Editing a minibinder against a DUF551 protein

The target was the DUF551 domain-containing protein from Devosia sp. MC521.

Target sequence: MTDLRDIERLVNSADQWEPPTEAELAAAPLLEGWALIKDADDEDDLPVVMGIITGHPIVPDGTIHFGAECFAMDPDWTWIMTMARLYRLGEPIWANPGEVYGNDD

Starting binder sequence: MRRLIRRLLRRFFRRYYGYITAAPPVVDRSDLAAHVAELRRRYPNVGPALTVDDDPSPDPSPQVRRVRRLFDALLAA

This is the structural model for those sequences.
């Protein structure tokens, strides 16, 4: 039986947690127009990330995508780690209001 | 059980968010439809489907593996 104290010891070893490597980032799918979504009434909830996905192993490029629960994020907002996978992050949804992407002739 | 695990990971996240110099704005779930509509407006070629990532990576980063081990340990308890 796993003791909560063992889990807290693992968590408290945070100086052993490293940012993703360049290889891990290169393999990660990209979310553009992203935002973090959370229920404001639940302080204990982890946010989920949403955005337009590119490079997911299963989901087609250009799909509106919701990731799993987020637990770590780059200070410069270039990547986010979720329970399912690492995502790279492009422009957040609030950047460049009014801009339209992928306009065809 | 899922709520208890989320609470423990939130404490864990607070420690990791401790070296994030600025937290990004968090969108309330009640505003989700507006944010989906804004995404469709900005990316007019996006398909109508929404997907949720419920297929965990078979080769996650070491940090994701560490978090998964925490989750698995709590479920085994």
């Amino acid at each position: 039986m796993t003791d909560l104290r063992d889990i807290e010891r693992l968590v408290n070893s945070a100086d052993q947690w490293e940012p993703p490597t360049e290889a891990e980032l290169a393999a990660a799918p990209l979310l553009e127009g992203w935002a973090l979504i959370k229920d404001a009434d639940d302080e204990d909830d982890l946010p989920v990330v949403m955005g337009i996905i590119t490079g997911h192993p299963i989901v087609p490029d250009g799909t509106i995508h919701f990731g799993a629960e987020c637990f770590a994020m780059d200070p410069d907002w270039t990547w986010i780690m979720t329970m399912a996978r690492l995502y790279r992050l492009g422009e957040p949804i609030w950047a460049n209001p009014g801009e339209v992407y992928g306009n065809d002739d | 059980m899922r709520r208890l695990i989320r609470r423990l990971l939130r404490r864990f996240f607070r420690r990791y968010y401790g070296y994030i110099t600025a937290a990004p704005p968090v969108v309330d779930r009640s505003d989700l439809a507006a944010h989906v509509a804004e995404l469709r407006r900005r990316y007019p070629n996006v398909g109508p489907a929404l997907t949720v990532d419920d297929d965990p990576s078979p080769d996650p980063s070491p940090q994701v593996r560490r978090v998964r081990r925490l989750f698995d340990a709590l479920l085994a308890a």

All structures and binding outcomes described here were predicted by computer, not measured.

We began with R3P+P25A+T51S, which came out ahead of the starting binder in the prediction and became the best design so far. Binder position 3 had no lasting contact either way. A25 stayed against target W94, reached A35 and formed a backbone hydrogen bond with target L36. Unlike proline, alanine has a backbone NH to donate, which may have improved the strand pairing. Binder S51 gave up threonine's contact with target T63 but kept its backbone pairing with I64 and F66 and its hydrogen bond to H65.

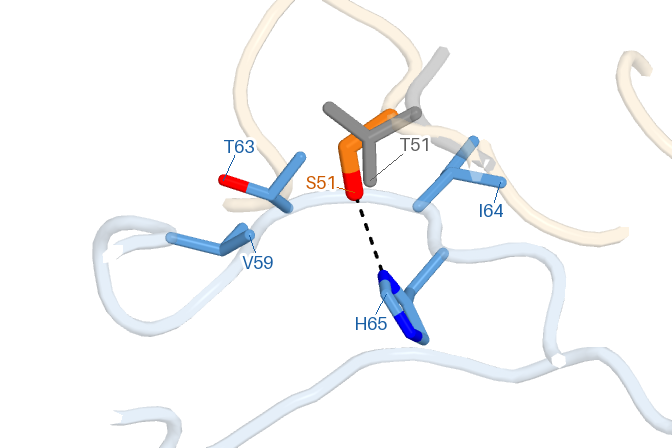
T51S near target V59, T63, I64 and H65, with the old side chain in gray, the new one in orange and target residues in blue. Here and below, any dashes link polar atoms that lie close in one sampled model; the text counts only contacts that most of the models share.

Next came L4V+H35I+L50T+A77N, which left predicted affinity about level and was not kept. Binder I35 held on to target M50 and W94 but let go of A35 and I93. T50 exchanged leucine's hydrophobic contacts with target I64 and F66 for contact with T63 and a backbone bond to I64. Binder positions 4 and 77 were marginal to the interface before and after.

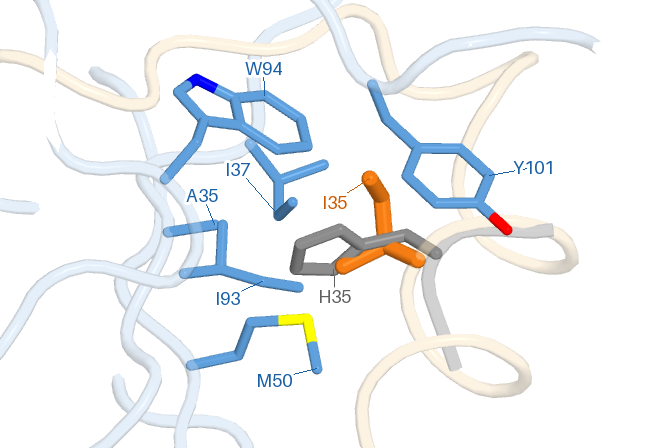
H35I among target A35, M50, I93 and W94.

The mutant D28L+L39M scored much the same as the best design so far, which stayed in place. Binder L28 rested against target A40, where aspartate had hydrogen-bonded to the backbone. M39 retained target I52 and I64 while trading G33 and I93 for M50 and G51. This patch seemed able to accept either flexible hydrophobic side chain.

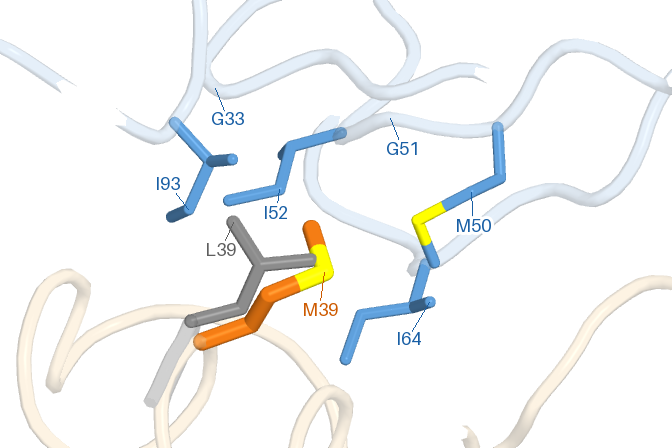
L39M beside target G33, M50, G51, I52, I64 and I93.

With R2K+Y19F+P24N+L39Y, the binder underperformed in silico, and we moved on without it. No reliable bound structure emerged, so only the old contacts could guide us. Binder R2 had formed a salt bridge with target D45, Y19 had lain against P75, and P24 against W34, W77 and P92. A rigid tyrosine at binder position 39 may have been too large for a site that took leucine or methionine, but that remained a guess.

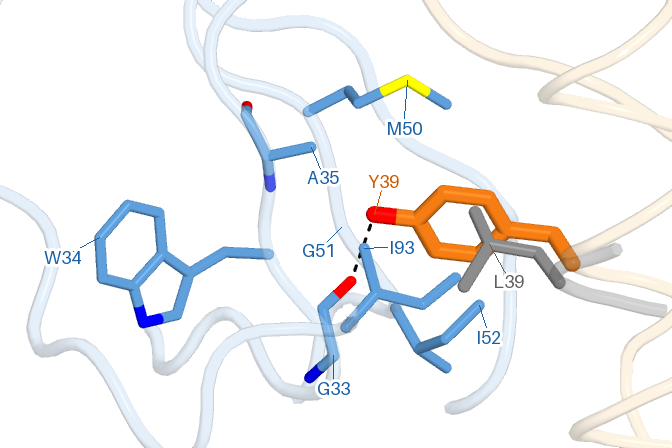
L39Y with target G33, M50, I52 and I93.

We then tried Y16I+T21R+H35A+L50V. The modelled interaction got stronger, and this became the best design so far. Binder Y16 had spread over target W17, A72, M73, P75 and W79, whereas the more compact I16 settled against F71, A72 and M73, a hydrophobic surface suited to isoleucine. Binder V50 preserved the contacts with target I64 and F66, and position 21 stayed off the target. A35 lost most of histidine's contacts, suggesting that the binder could do without them.

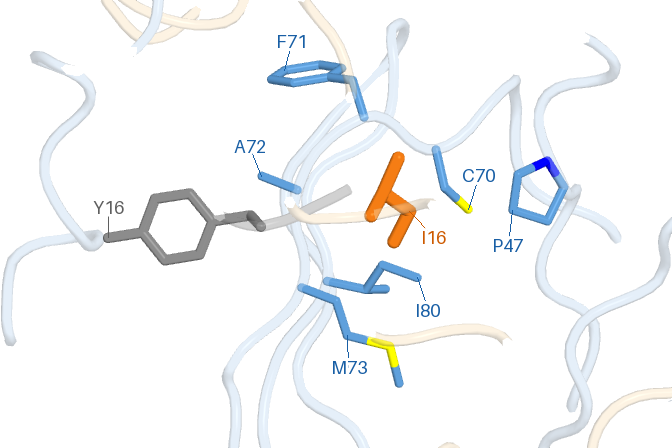
Y16I near target F71, A72 and M73, with the old binder laid onto the new pose.

V27Q+A35Y+V46E was inferior by the score and was dropped. Binder Q27 reproduced valine's contacts, and Y35 added hydrogen bonds to the target backbone at G33, M50 and G51, so added contacts were no guarantee of improvement. Binder E46, meanwhile, stayed near target I52 but left T63 and I64. Placing a charge against those isoleucines was a plausible cost.

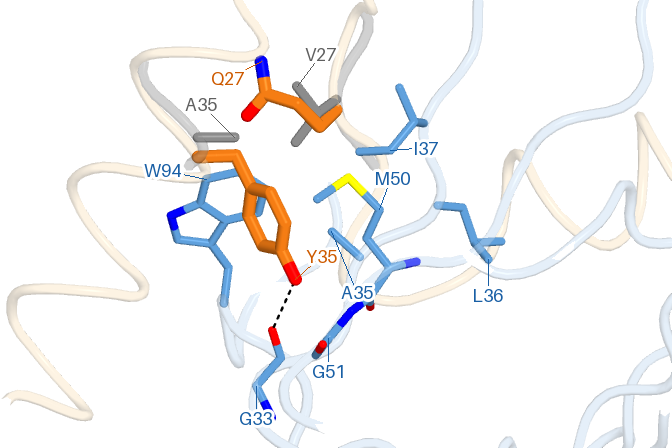
A35Y and V27Q with target G33, L36, I37, M50, G51 and W94.

Predicted affinity fell with P24I+P62H, so neither edit was carried forward. Binder P24 had nestled among target W34, W77 and P92, and isoleucine kept only W34. H62 gained a hydrogen bond from its backbone to target E24. Proline rings sit well against tryptophan and also stiffen a loop, which may explain why both replacements tried at binder position 24 appeared in poorer mutants.

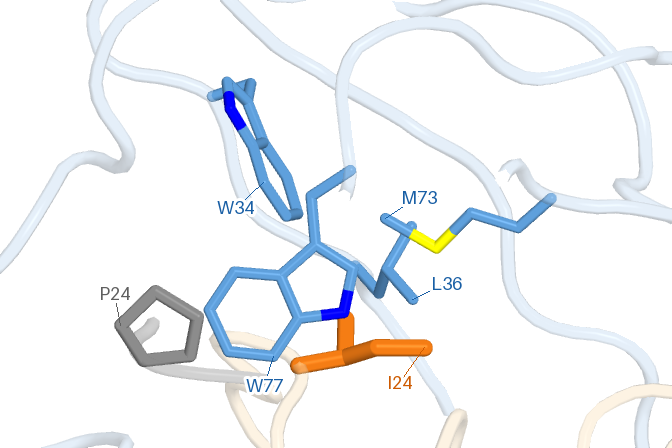
P24I near target W34 and W77, with the old binder laid onto the new pose.

The mutant R21K+A25L+D53L came out behind in the prediction and was set aside. Binder position 21 again had no stable contact. L25 took up target W34, W77 and P92, while its neighbour P24 lost W34 and P92, as though the two competed for one site. At binder position 53, aspartate had made a salt bridge with target R85, a hydrogen bond to Y87 and a backbone bond with F66. Leucine lost these and only grazed F66.

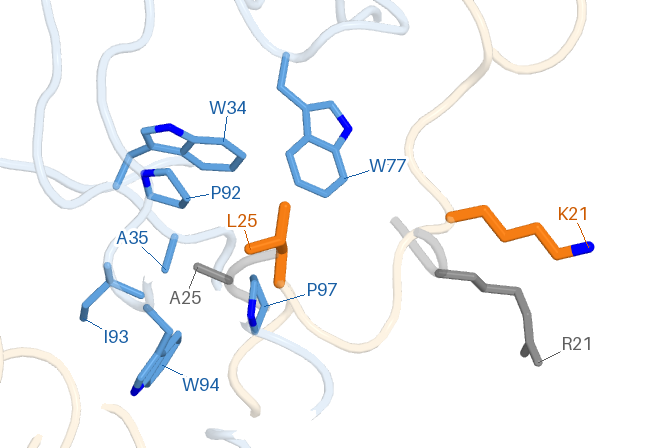
A25L and R21K, with target W34, A35, W77, P92 and W94.

F12L+V67A outperformed the best design so far in silico and replaced it. Binder L12 kept target V11 and W17, lost A14, and added a hydrogen bond from its backbone to W17. A67 reached the same target residues as valine had, namely W17, F71 and M83. Binder F13 now also met target W17 and M83, so the two smaller side chains may have let the helices settle more snugly around that tryptophan.

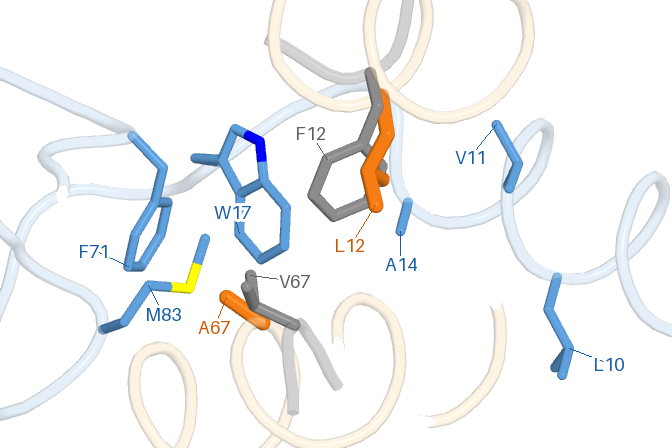
F12L and V67A around target V11, A14, W17, F71 and M83.

For R6N+Y19F+R21D+E38Q, the modelled interaction got weaker, and the edits were discarded. Binder position 6 shifted from a faint contact with target D44 to contact with L46. F19 traded target M73 for W77, Q38 added W94 to I93, and D21 stayed clear of the target. Elsewhere, the backbone bond from binder L12 to target W17 disappeared. Replacing two arginines also made the binder less positive, perhaps a drawback against so acidic a target.

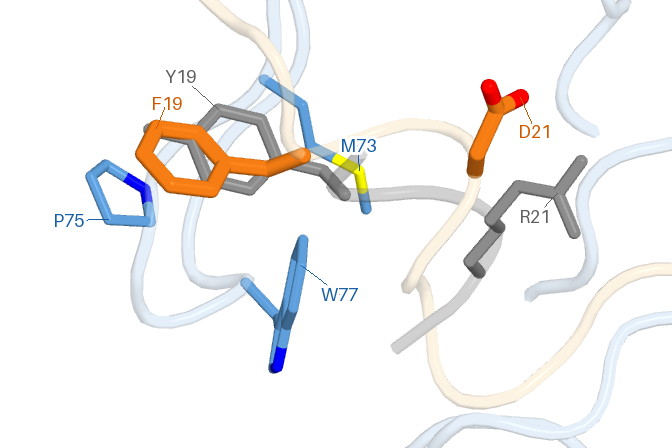
Y19F and R21D, with target M73, P75 and W77.

When we made R10E+I16D, predicted affinity fell, and the best design so far stood. Binder R10 had formed a salt bridge with target D44, and glutamate put a like charge there instead. Binder I16 had covered target P47, C70, F71, A72 and M73, of which aspartate retained only A72. Charge repulsion and the loss of hydrophobic burial were both likely costs, though this mutant could not separate them.

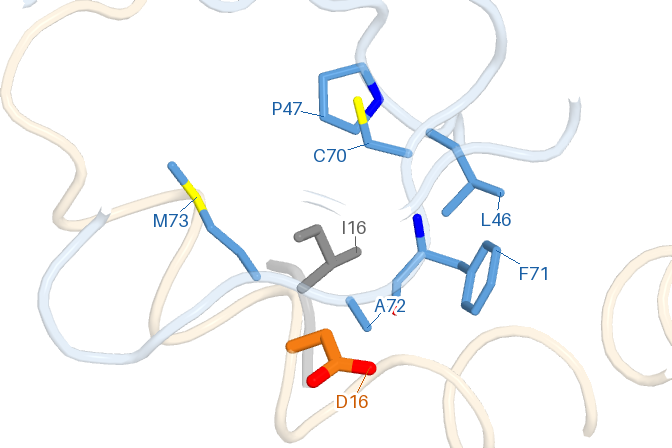
I16D beside target P47, C70, F71, A72 and M73.

D28E+F71Y was superior by the score, and we carried both edits forward. Binder E28 kept the hydrogen bond to the backbone of target A40, and its longer side chain no longer sat close to the like charge of D39. Binder Y71 kept target M83 and extended to L46 and E69. A ring with a polar tip seemed a reasonable match for that mixed hydrophobic and acidic surface.

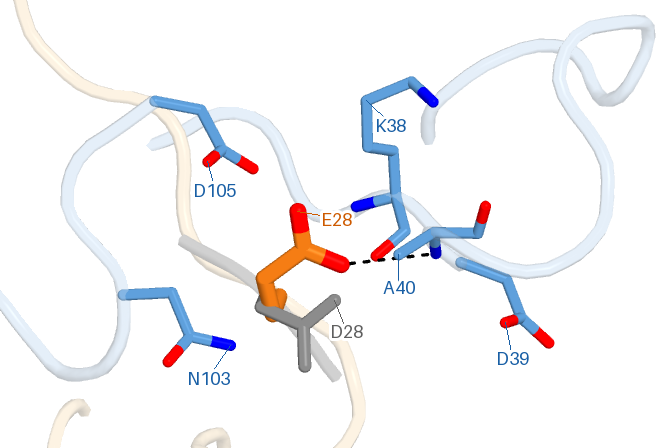
D28E near target K38, D39 and A40.

The mutant R6M+V36H+V64T+R66L came out far behind in the prediction and was abandoned. Binder M6 still lay against target D44 but could not make arginine's salt bridge. V64 had rested on target F71 and R85, whereas the more polar T64 only brushed F71, T82 and M83. Binder H36 met target I64, and L66 added L10 to W17. The L12 backbone bond to target W17 vanished too, so several losses may have added up.

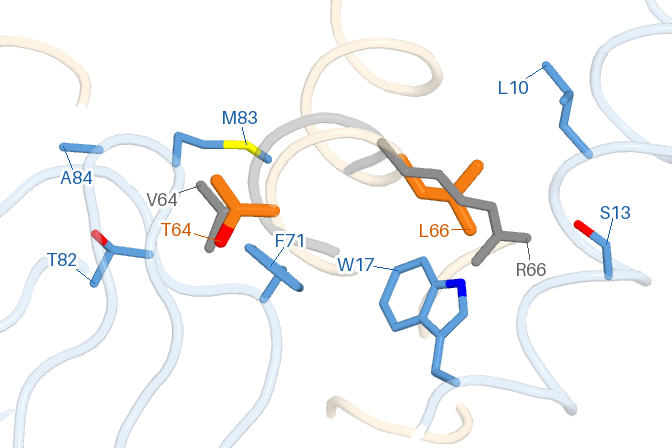
V64T and R66L with target L10, W17, F71, T82 and M83.

Next, I20L+E38A+A49M+A67R underperformed in silico and was not retained. Binder L20 matched isoleucine's contacts with target K38 and P47, A38 largely withdrew from I93 and Y101, and M49 reached I64 and F66. R67 hydrogen-bonded to the backbone of target A14 but lost M83, while binder L12 and F13 both came away from W17. The long, charged side chain probably crowded a cluster where alanine had fitted.

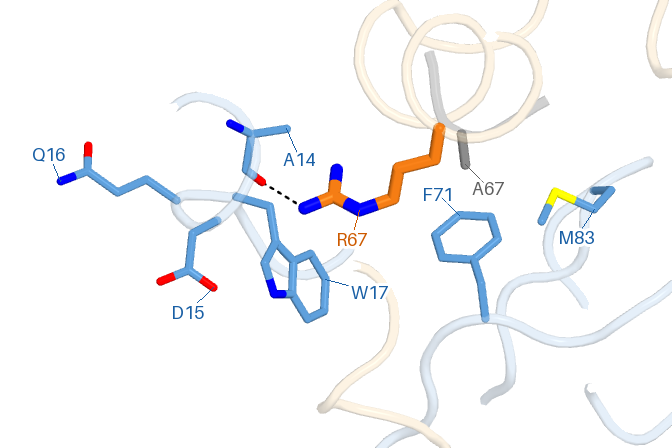
A67R among target A14, W17, F71 and M83.

A23P+A77Q was inferior by the score, leaving the best design so far unchanged. Binder P23 made firmer contact with target L36, as Q77 did with target L4, where both alanines had been only loosely engaged. Elsewhere, binder I16 lost target A72 and binder L39 lost I64. The contacts offered no clear explanation.

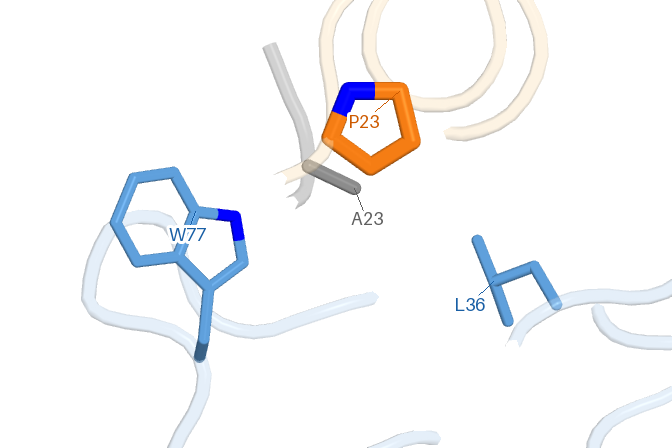
A23P next to target L36 and W77.

With A35H+Q63A+A67V, the modelled interaction got weaker, and these edits were also left behind. Binder H35 gained a hydrogen bond to target Y101. Q63 had lain against target W17, E18 and M81 and bonded to the E18 backbone, but alanine reached only M81. V67 touched the same residues as alanine, yet binder F13 lost target W17 and L12 lost its bond to it. That was consistent with a preference for a small residue at binder position 67, although the missing glutamine could have mattered as much.

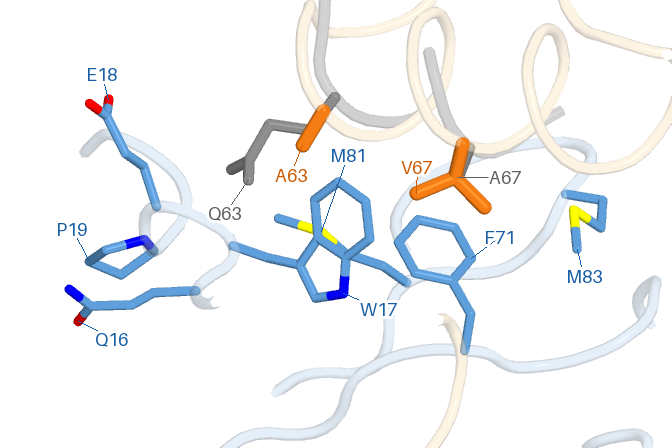
Q63A and A67V near target W17, E18, F71, M81 and M83.

Predicted affinity rose with Y17L+E38D+D53A+S61N, which became the best design so far. Binder L17 kept target L46 but lost D44, D38 was only lightly engaged with I93 and W94, and N61 gained a hydrogen bond to target E24. Binder A53 gave up the salt bridge with target R85 and the bond to Y87, so these were apparently dispensable. Unlike the earlier leucine, it preserved the backbone bond with target F66, which may have been what mattered at this position.

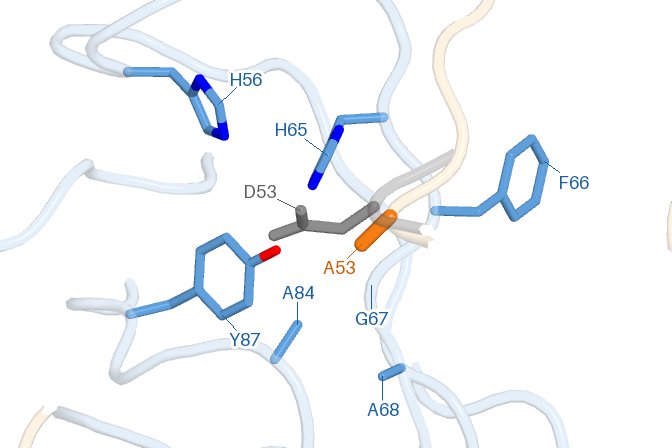
D53A beside target H65, F66, G67, A84 and Y87.

Y19K+I20W+R29H+L74Q underperformed in silico by a wide margin and was rejected. Binder Y19 had covered target M73, P75 and W77, while lysine only skimmed M73. The bulkier W20 kept target L36 and P47 but lost K38, and H29 shifted its backbone bond from target D39 to K38. Binder Q74 lost leucine's contact with target I7. Putting polar residues at two hydrophobic patches was a likely cause, and the R6 salt bridge to target D44 went as well.

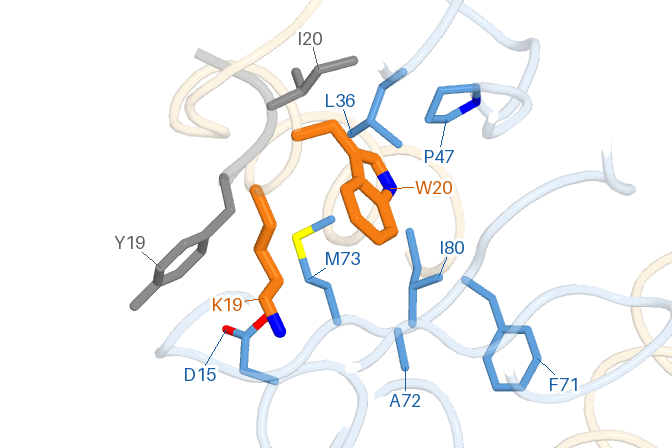
I20W and Y19K with target L36, P47, F71 and M73.

The mutant L12M+Y19F came out behind in the prediction and was not adopted. Binder F19 met the same target M73, P75 and W77 as tyrosine. M12 kept target V11 and W17 but lost L10 and the backbone bond to W17, pointing to a poorer fit for methionine. Still, every mutant containing Y19F had fared worse, so a role for the tyrosine hydroxyl could not be excluded.

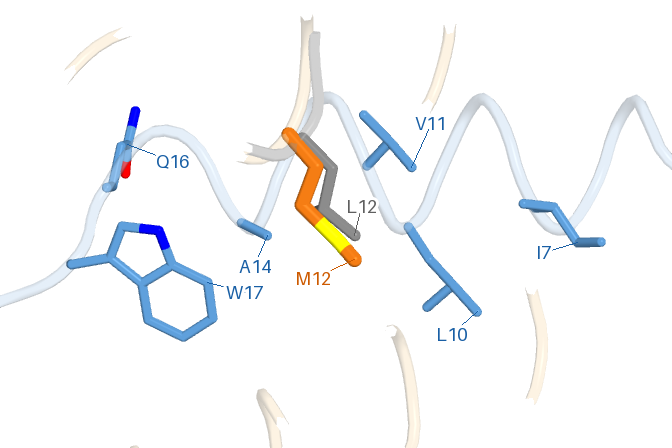
L12M among target L10, V11, A14 and W17.

The overall best design was therefore the one reached with Y17L+E38D+D53A+S61N, which also carried R3P+P25A+T51S, Y16I+T21R+H35A+L50V, F12L+V67A and D28E+F71Y. It came out far ahead of the start in the prediction, with a confidently modelled interface.

Final binder sequence: MRPLIRRLLRRLFRRILGYIRAAPAVVERSDLAAAVADLRRRYPNVGPAVSVADDPSPDPNPQVRRARRLYDALLAA

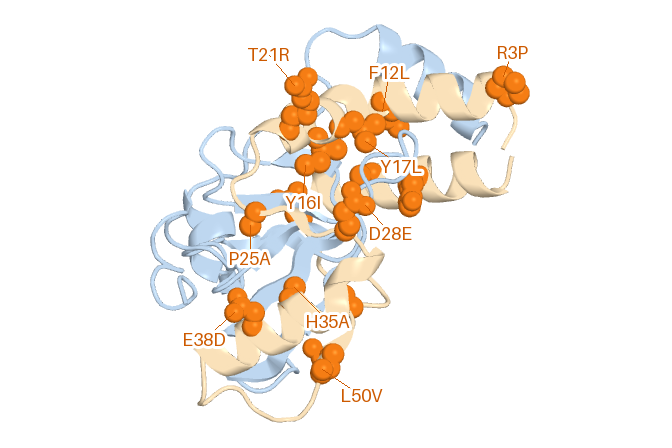
The whole final complex, with the target in pale blue, the binder in pale orange and side chains that differ from the start as orange spheres.

So what did this target want? Because edits always came in groups, the answer for any one position was an inference. The predictions favored a snug hydrophobic cluster around target W17, F71 and M83, with leucine at binder position 12, phenylalanine at 13, valine at 64, a small alanine at 67 and tyrosine at 71, flanked by glutamine at 63. They favored isoleucine at binder position 16, tyrosine at 19 and proline at 24 over the surface running from target F71 to W77 and W34. Aliphatic residues at binder positions 39, 46 and 50 suited target I52, I64 and F66, as leucine at 74 suited I7.

The favored polar contacts were backbone pairing of binder residues 25 and 27 with target L36 and K38, and of 51 and 53 with target I64 and F66, along with arginines at binder positions 6 and 10 facing target E43 and D44. The predictions argued against an acidic side chain near that pair, polar or charged residues on the hydrophobic patches, and extra bulk at binder positions 25, 53 and 67.